This example follows a 93-residue minibinder set against an ester cyclase from Miniimonas, whose sequence here may be only one domain of the protein. Structures and outcomes alike were computed, and nothing was measured in an assay.

The target sequence: MAAFALVVPRWNAHDVPGILAHYDDEIVWHDVAAGRRYRGKAEVGAYLERLMAGLPDLTLEVTQRLPRGRFVAEEYVIRGTHAGTLFGLPPTGRRLEIRCLSVVEFRDGKLLEDHFSFDVASVLHQAGLLPPLTVADTALGGAALRLAVGVTRRADTARAAIGALLALLGTAHLRRTTHHARPITPKEHR

The starting binder: MKKIKLTEEEQEIIEELLDKYGSLRPKNPEADEFLVLISAHYDPDKGTITMSEEIAKAMAAFAKEIARKNPEAAKDFLKAAKLFERLAKRAKQ

Modelled complex:
């Protein structure tokens, strides 16, 4: 059954070339949470290598699939220990369980597009960087959320004031380190 | 691989299979995998399926095994097996 080699065993073997062999040369990954696109096997492969480096014991389990035409909707779980840098986040040592949704499109036996989503707030909570939102139902958790909103409002006011001052002084470099969002390039076409 | 034009009847077999079995729970992972393989090779807009003789024969065998293990679905998957046997012959060139 070599012609039917499924991609999930390649993920669980951390076999990046084997994963990419299932992909169309024109593959596009859409990271919905980040608003980013990864085009072609080189960019997708680099993403996979960073993911596997961040979670060296990564496993992937598909929990539900809904195939329709050339599309498949999938629910799956990525599990691993946050033992390496993961998308800029230094290792926390925490066990992560990342619940994902994807809508994938195939062409001629190869994956052509994947729109994947996962709950970033849940990942940050599991990594110890955010409290769960359910703590808002306690007096202490509610107080902590009110404090965080207050800090955010003060930071927004200070950032706006500093930005206006720096714009008058002509020094744009000071803002580059706090704003890394880049527009998705329009090169991607179906 | 070859892009094979499906007859209207053949496309209907595929569409009925996807409709009837396309939301199966994890309880039937073999049928789930079979339907994902169909989605990977099937283009409903063009009415085509991309097959090699090897892939089509393997899918026919897979459908027969699913039918053997699942009596309640056997008629549907044996019909699928016959379809992929015909596709294997058309992919042979």
């Amino acid at each position: 059954m070599a012609a039917f080699a499924l991609v999930v065993p390649r993920w669980n073997a951390h076999d990046v070339p084997g994963i990419l062999a299932h992909y169309d040369d024109e593959i596009v990954w859409h990271d919905v949470a980040a608003g980013r696109r990864y085009r072609g096997k080189a960019e997708v492969g680099a993403y996979l290598e960073r993911l596997m480096a961040g979670l060296p014991d990564l496993t992937l389990e598909v929990t539900q699939r809904l195939p329709r035409g050339r599309f498949v909707a999938e629910e799956y779980v990525i599990r691993g220990t946050h033992a390496g840098t993961l998308f800029g986040l230094p290792p926390t040592g925490r066990r992560l369980e990342i619940r994902c949704l994807s809508v994938v499109e195939f062409r001629d036996g190869k994956l052509l597009e994947d729109h994947f989503s996962f709950d970033v707030a849940s990942v940050l909570h599991q990594a110890g960087l955010l409290p769960p939102l359910t703590v808002a139902d306690t007096a202490l958790g509610g107080a902590a959320l009110r404090l965080a909103v207050g800090v955010t409002r003060r930071a927004d006011t200070a950032r706006a004031a500093i930005g206006a001052l720096l714009a008058l002084l002509g020094t744009a470099h000071l803002r580059r380190t706090t704003h890394h969002a880049r527009p998705i390039t329009p090169k991607e076409h179906r | 691989m070859k892009k094979i034009k499906l007859t209207e009847e053949e496309q209907e077999i595929i569409e009925e299979l996807l409709d009837k079995y396309g939301s199966l729970r994890p309880k039937n992972p073999e049928a789930d995998e079979f339907l994902v393989l169909i989605s990977a090779h099937y283009d409903p807009d063009k009415g085509t399926i991309t097959m090699s003789e090897e892939i089509a024969k393997a899918m026919a065998a897979f459908a027969k095994e699913i039918a053997r293990k699942n009596p309640e679905a056997a008629k549907d998957f044996l019909k699928a097996a016959k379809l992929f046997e015909r596709l294997a012959k058309r992919a042979k060139q």

The starting design laid its second helix across a sheet surface on the target. From that helix, V36 lay against the target's R65, V72 and F106, while D32 paired its negative charge with R65. L37 reached F4, in a helix near the start of the target chain. Towards the helix's end, the side chain of S39 hydrogen-bonded to the backbone of G69, and A40 touched F106 and G109, with a backbone-to-backbone hydrogen bond to G109. The loop that followed held D43 and D45, both in salt bridges with the target's R70. On the first helix, L18 rested on P67. On the third, I55, A58 and M59 met F4, and F62 met the target's M1. At the far edge, K3 and T50 both engaged D108. This design was the first template.

The first mutant carried two mutations, T50K and M59L. T50, on the binder's second strand, had hydrogen-bonded to the target's D108, and M59, on the third helix, had rested on F4. After T50K and M59L, the binder was predicted to show a loss in affinity relative to the template, which stayed as it was. The model of the mutant was too uncertain to read new contacts from. Lysine's positive charge might have been expected to suit D108, so the contacts do not explain the result, and the two mutations cannot be told apart.

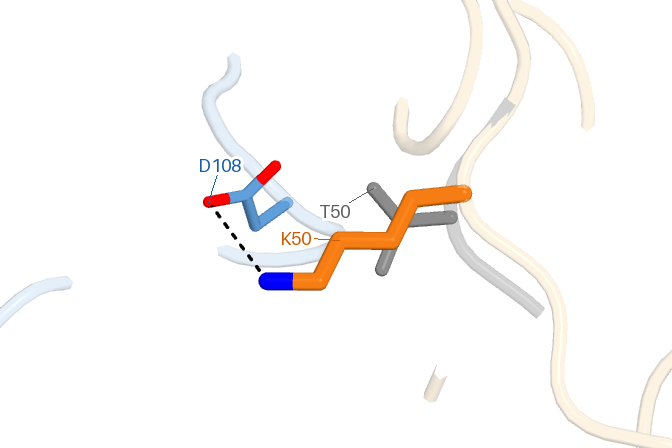
Close-up of T50K, with the old side chain in gray, the new one in orange and the target's D108 in blue. The close-ups each come from a single predicted structure, whose polar contacts are dashed; some don't hold up in repeat predictions, and the text doesn't count them.

A double change was then made to the binder: D32V with A58E. D32, on the second helix, had touched R65 and formed a salt bridge with it; A58, on the third helix, had rested on F4. The predicted outcome for binding was an improvement, and this mutant became the template. V32 still touched R65, without the salt bridge, and E58 had no steady contact. Elsewhere, L24 gained L66, V36 gained F4 and P67, and A40 lost G109. Perhaps a nonpolar residue at position 32 suited the neighborhood of P67 better than a charged one, but the pair was tested together and the credit cannot be divided.

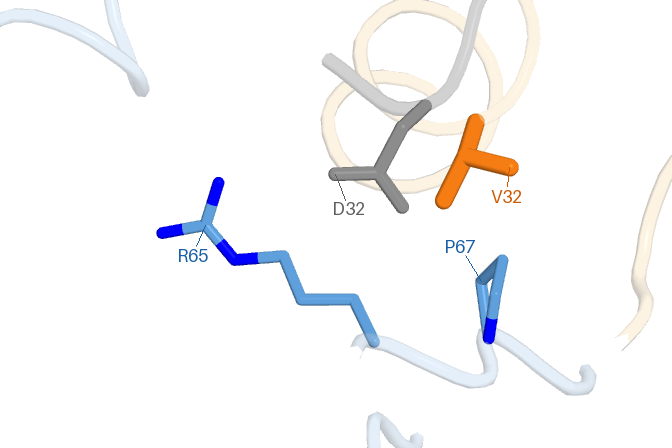
Close-up of D32V, with the target's R65 and P67.

Next came E33I. In the template, E33 on the second helix held a salt bridge with the target's R65. What happened to predicted binding with E33I was that it went down, and by a large margin, so the template was kept. No trustworthy contacts could be drawn from the mutant's model. A likely reason is the loss of charge: isoleucine cannot pair with an arginine.

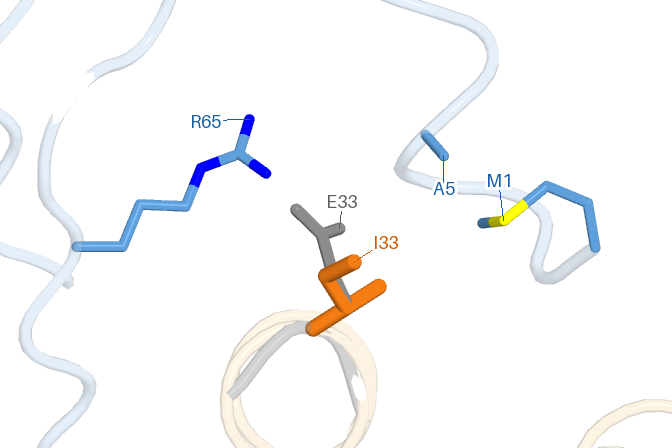
Close-up of E33I, laid onto the earlier design's pose, with the target's M1, A5 and R65.

The next mutant carried V36I, at the middle of the second helix, where V36 touched the target's F4, R65, P67 and V72. Upon V36I, the complex was predicted to form less readily, and the template did not change. I36 touched the same four residues, so the list of contacts does not account for the decline. Isoleucine is one carbon larger than valine, and the site may simply have had little room to spare.

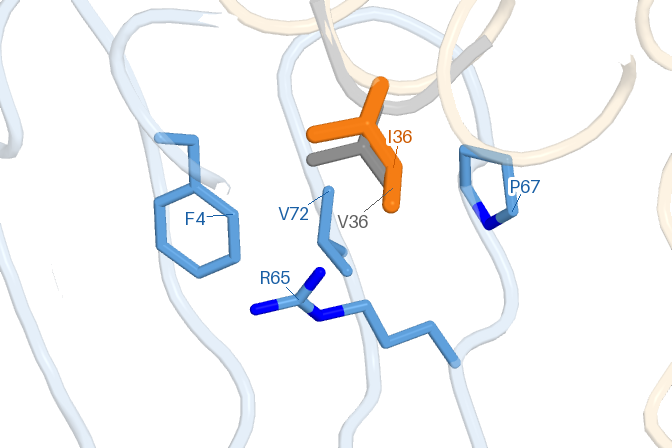
Close-up of V36I, with the target's F4, R65, P67 and V72.

Two mutations on the second helix followed, E33D and S39T. E33 paired with R65, while the S39 side chain hydrogen-bonded to the backbone of G69 and touched R70. After E33D and S39T, the binder was predicted to show a loss in affinity relative to the template, which was retained. D33 kept the salt bridge and also met the target's M1. T39 touched R70, F71 and V72, but its hydrogen bond to G69 was gone. That missing bond may have contributed, though the shorter acid at position 33 could have done so too.

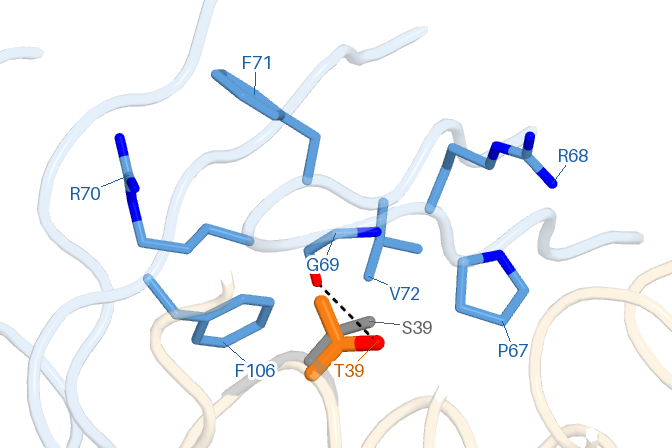
Close-up of S39T, with the target's P67, R68, G69, R70, F71, V72 and F106.

A change was made to the binder at position 36: V36F. The valine it replaced lay against F4, R65, P67 and V72. The predicted outcome for binding was a decline, and a large one, so V36 remained in the template. The modelled pose was too unsure to show where F36 went. Size is the probable reason, since phenylalanine is much bulkier than valine, and the smaller step to isoleucine had also been unfavorable.

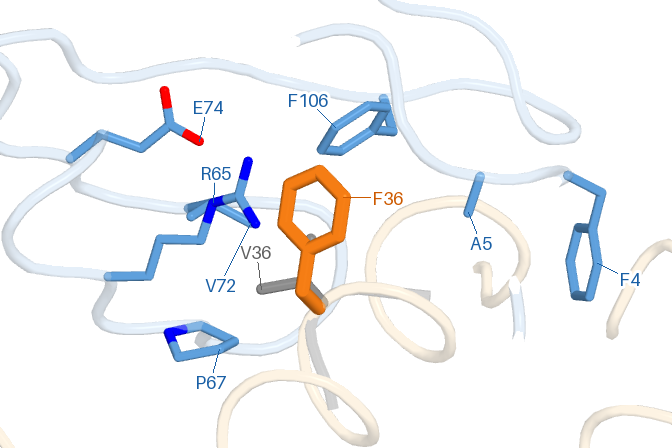
Close-up of V36F, with the target's F4, A5, R65, P67, V72, E74 and F106.

The mutation I55E fell on the third helix, at a residue that had no steady contact with the target in the template. What happened to predicted binding with I55E was that it went up, and the mutant became the new template. E55 itself only grazed F4. Elsewhere, L18 regained its contact with P67 and V36 let go of F4. These contacts explain little of the gain; one possibility is that a charged side chain was more at ease than a greasy one at a position with so little target to cover it.

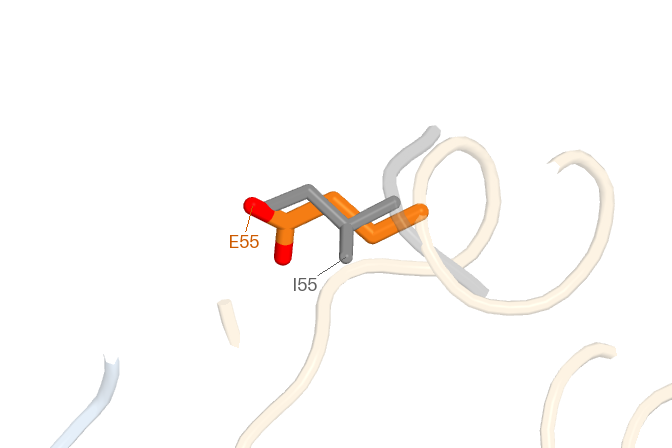
Close-up of I55E, where no target residue is close enough to be drawn.

L37Y came next. L37, on the second helix, rested on the target's F4. Upon L37Y, the complex was predicted to form less readily, and the template stood. Y37 touched both A3 and F4, so contact was not lost. The tyrosine is larger and carries a polar hydroxyl, and either feature may have suited this nonpolar spot less well than leucine did.

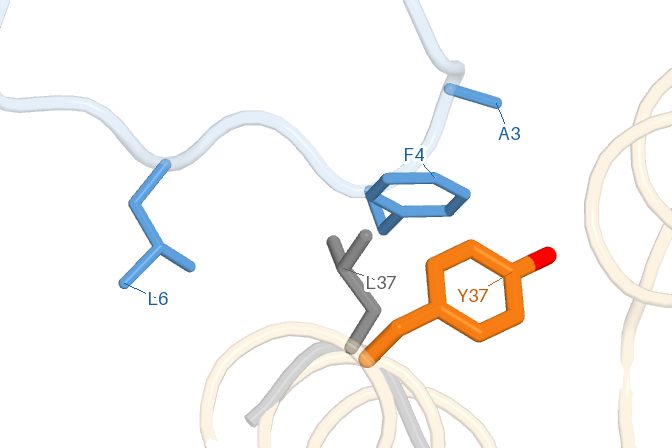
Close-up of L37Y, with the target's A3, F4 and L6.

The same leucine, with its contact to F4, was then replaced in the mutant L37W. After L37W, the binder was predicted to show a loss in affinity relative to the template, and L37 was kept. W37 still lay on F4, but Y42, in the loop beyond the helix, lost its contact with G69. As with tyrosine, the added bulk is a plausible cause.

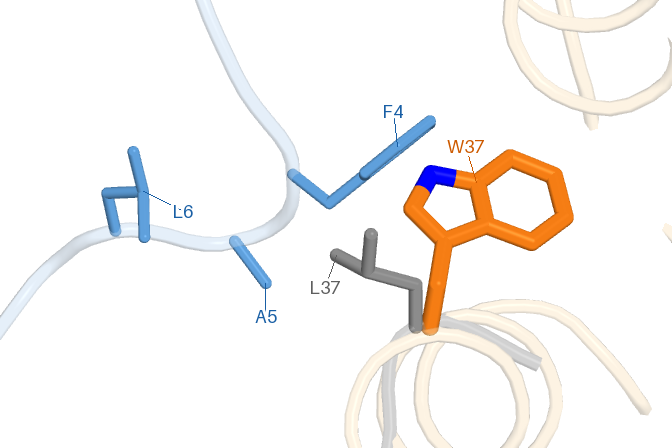
Close-up of L37W, with the target's F4, A5 and L6.

A paired change was made to the binder: V32W with E58K. V32 touched the target's R65, and E58, on the third helix, made only light contact with M1 and F4. The predicted outcome for binding was a decline, again a large one, and the template was unchanged. The mutant's pose could not be modelled with confidence, so its contacts are unknown. Tryptophan is far bulkier than valine and lysine reverses glutamate's charge; either might have done the harm, and the pair does not say which.

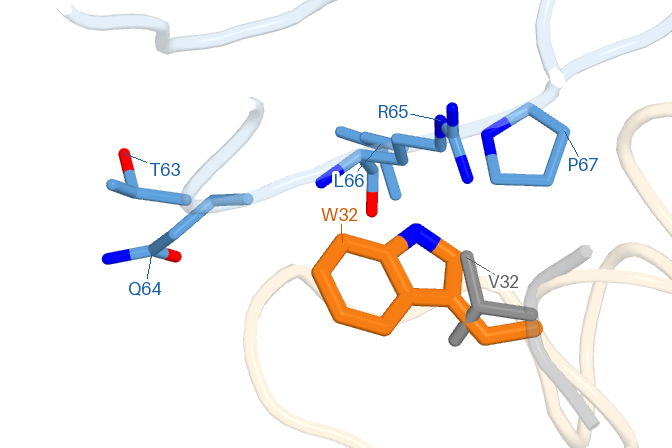
Close-up of V32W, with the target's T63, Q64, R65, L66 and P67.

The mutation L35M was also on the second helix, where L35 rested on the target's P67. What happened to predicted binding with L35M was that it went down a long way, and the template kept its leucine. M35 still touched P67, while S39 lost its contact with R70. That one lost contact seems small beside so large a drop, and the contacts leave most of it unexplained.

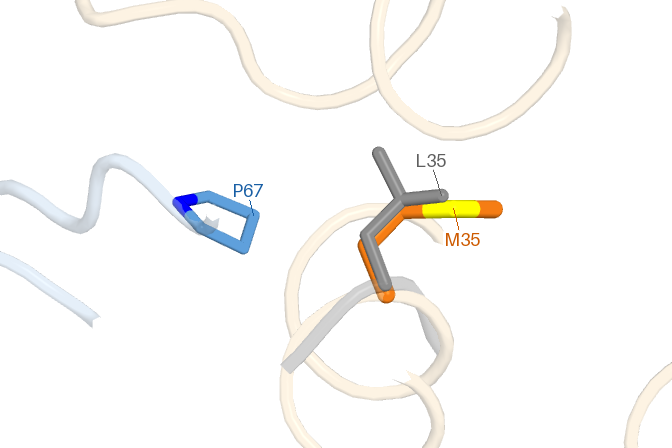
Close-up of L35M, with the target's P67.

In the next mutant, M59K, the residue replaced was the third-helix methionine that rested on F4. Upon M59K, the complex was predicted to form less readily, and the template stayed as it was. K59 had no steady contact with the target. A charged lysine is probably a poor partner for a phenylalanine that had been covered by a nonpolar side chain.

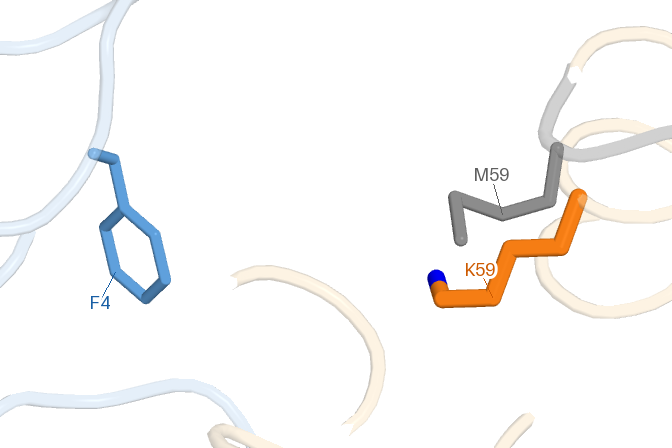
Close-up of M59K, with the target's F4.

L18F altered the first helix, where L18 lay against P67. After L18F, the binder was predicted to show a gain in affinity over the template, and the mutant took its place. F18 touched both P67 and R68. Nearby, E15 formed a salt bridge with R68, and V32 added a contact with P67. The likely reason is that a flat aromatic ring offered proline and the arginine side chain a broader surface than leucine had.

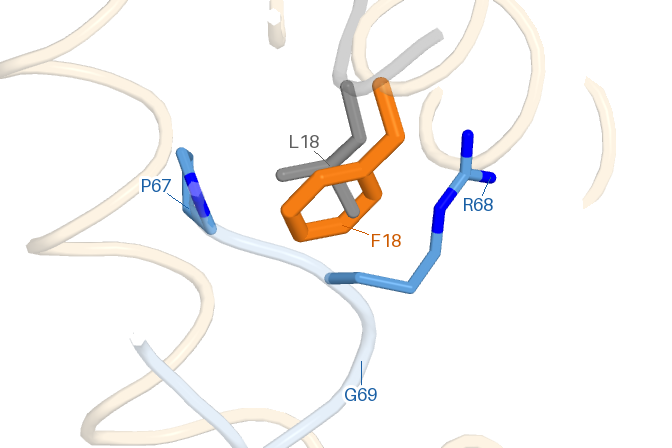
Close-up of L18F, with the target's P67, R68 and G69.

A double change was made to the binder: F18Y with A40V. F18 touched P67 and R68; A40, late in the second helix, touched F106 and shared a backbone-to-backbone hydrogen bond with G109. The predicted outcome for binding was essentially no change, and the template was not replaced. Y18 kept both contacts and its side chain hydrogen-bonded to the backbone of G69. V40 touched A3, F4, F106 and G109 and kept the backbone bond, and K3 formed a salt bridge with D108. Why these additions brought no predicted gain is not evident from the contacts.

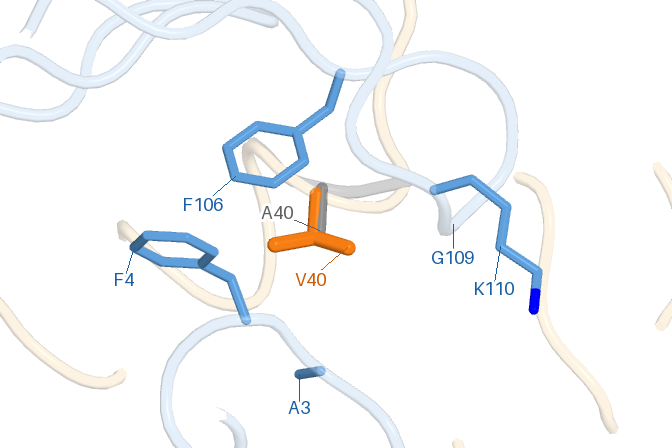
Close-up of A40V, with the target's A3, F4, F106, G109 and K110.

F18Y was then tried alone, against the same phenylalanine and its contacts with P67 and R68. What happened to predicted binding with F18Y was that it stayed about where it was, so F18 remained. Y18 held P67 and R68 and again hydrogen-bonded to the backbone of G69. The ring common to both residues probably did most of the work, with the hydroxyl adding little.

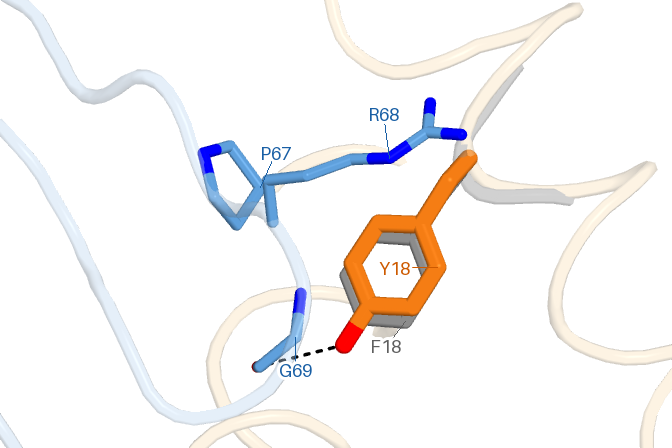
Close-up of F18Y, with the target's P67, R68 and G69.

The mutant E55D shortened the acid on the third helix, which had no steady contact in the template. Upon E55D, the complex was predicted to form about as readily, and E55 was kept. D55 and the neighboring M59 both touched the target's M1. Since the negative charge was preserved, a similar result is unsurprising.

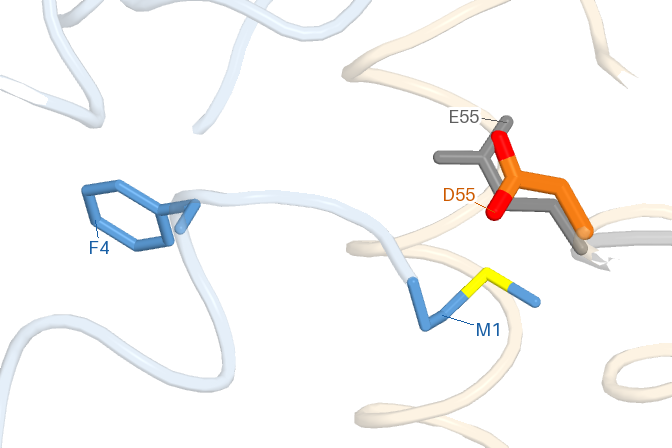
Close-up of E55D, with the target's M1 and F4.

Another mutant joined S39D to E55V. S39 hydrogen-bonded through its side chain to the backbone of G69 and touched R70, while E55 had no steady contact. After S39D and E55V, the binder was predicted to show a large loss in affinity relative to the template, which stood. The model gave no dependable contacts. An acid might have been expected to favor nearby R70, so charge alone does not explain the result, and the two mutations were not separated.

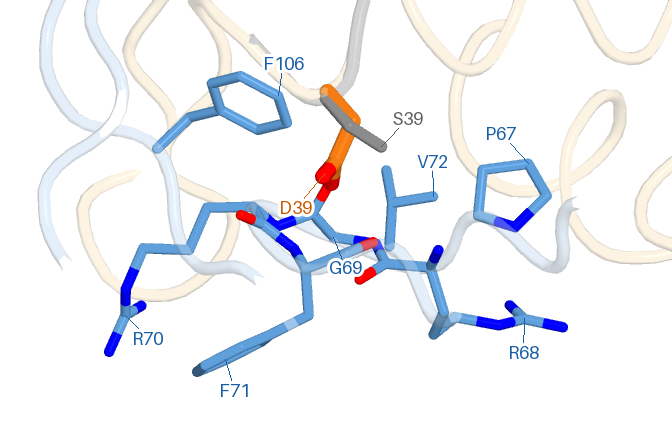
Close-up of S39D, laid onto the earlier design's pose, with the target's P67, R68, G69, R70, F71, V72 and F106.

The overall best design was therefore the template carrying D32V, A58E, I55E and L18F, predicted to bind far better than the starting design, with a confidently modelled interface.

The final binder: MKKIKLTEEEQEIIEELFDKYGSLRPKNPEAVEFLVLISAHYDPDKGTITMSEEEAKEMAAFAKEIARKNPEAAKDFLKAAKLFERLAKRAKQ

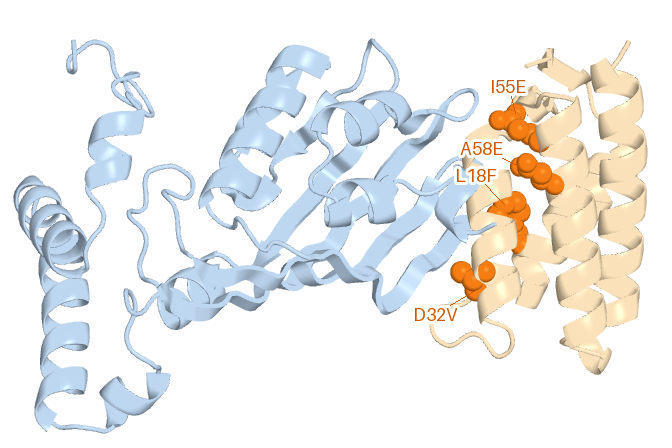
The whole final complex, with the target in pale blue, the binder in pale orange and the side chains that differ from the start as orange spheres.

What this target wanted, as far as the predictions go, was a snug, mostly nonpolar second helix. They favored valine at 36, against R65, P67 and V72, with nothing larger; leucine at 37, on F4, rather than tyrosine or tryptophan; and leucine at 35, on P67, where even methionine was costly. Valine at 32 was favored over aspartate, though only alongside A58E, and tryptophan there fared badly in company with E58K.

On the first helix, position 18 called for an aromatic ring over P67 and R68, and phenylalanine and tyrosine served about equally. Acids at 15 and 19 paired with R68 in the final model. An acid was also favored at 33: it had paired with R65 in an earlier template, and isoleucine there was strongly disfavored. Serine at 39 bonded to the backbone of G69, and both replacements fared worse, though each came with a second mutation. Alanine at 40 touched F106, and valine seemed tolerated.

On the third helix, methionine at 59 was preferred to lysine, while position 55, at the margin, favored a negative charge over isoleucine. The things to avoid were extra bulk at 36 and 37, loss of the acid at 33, and a charged residue at 59.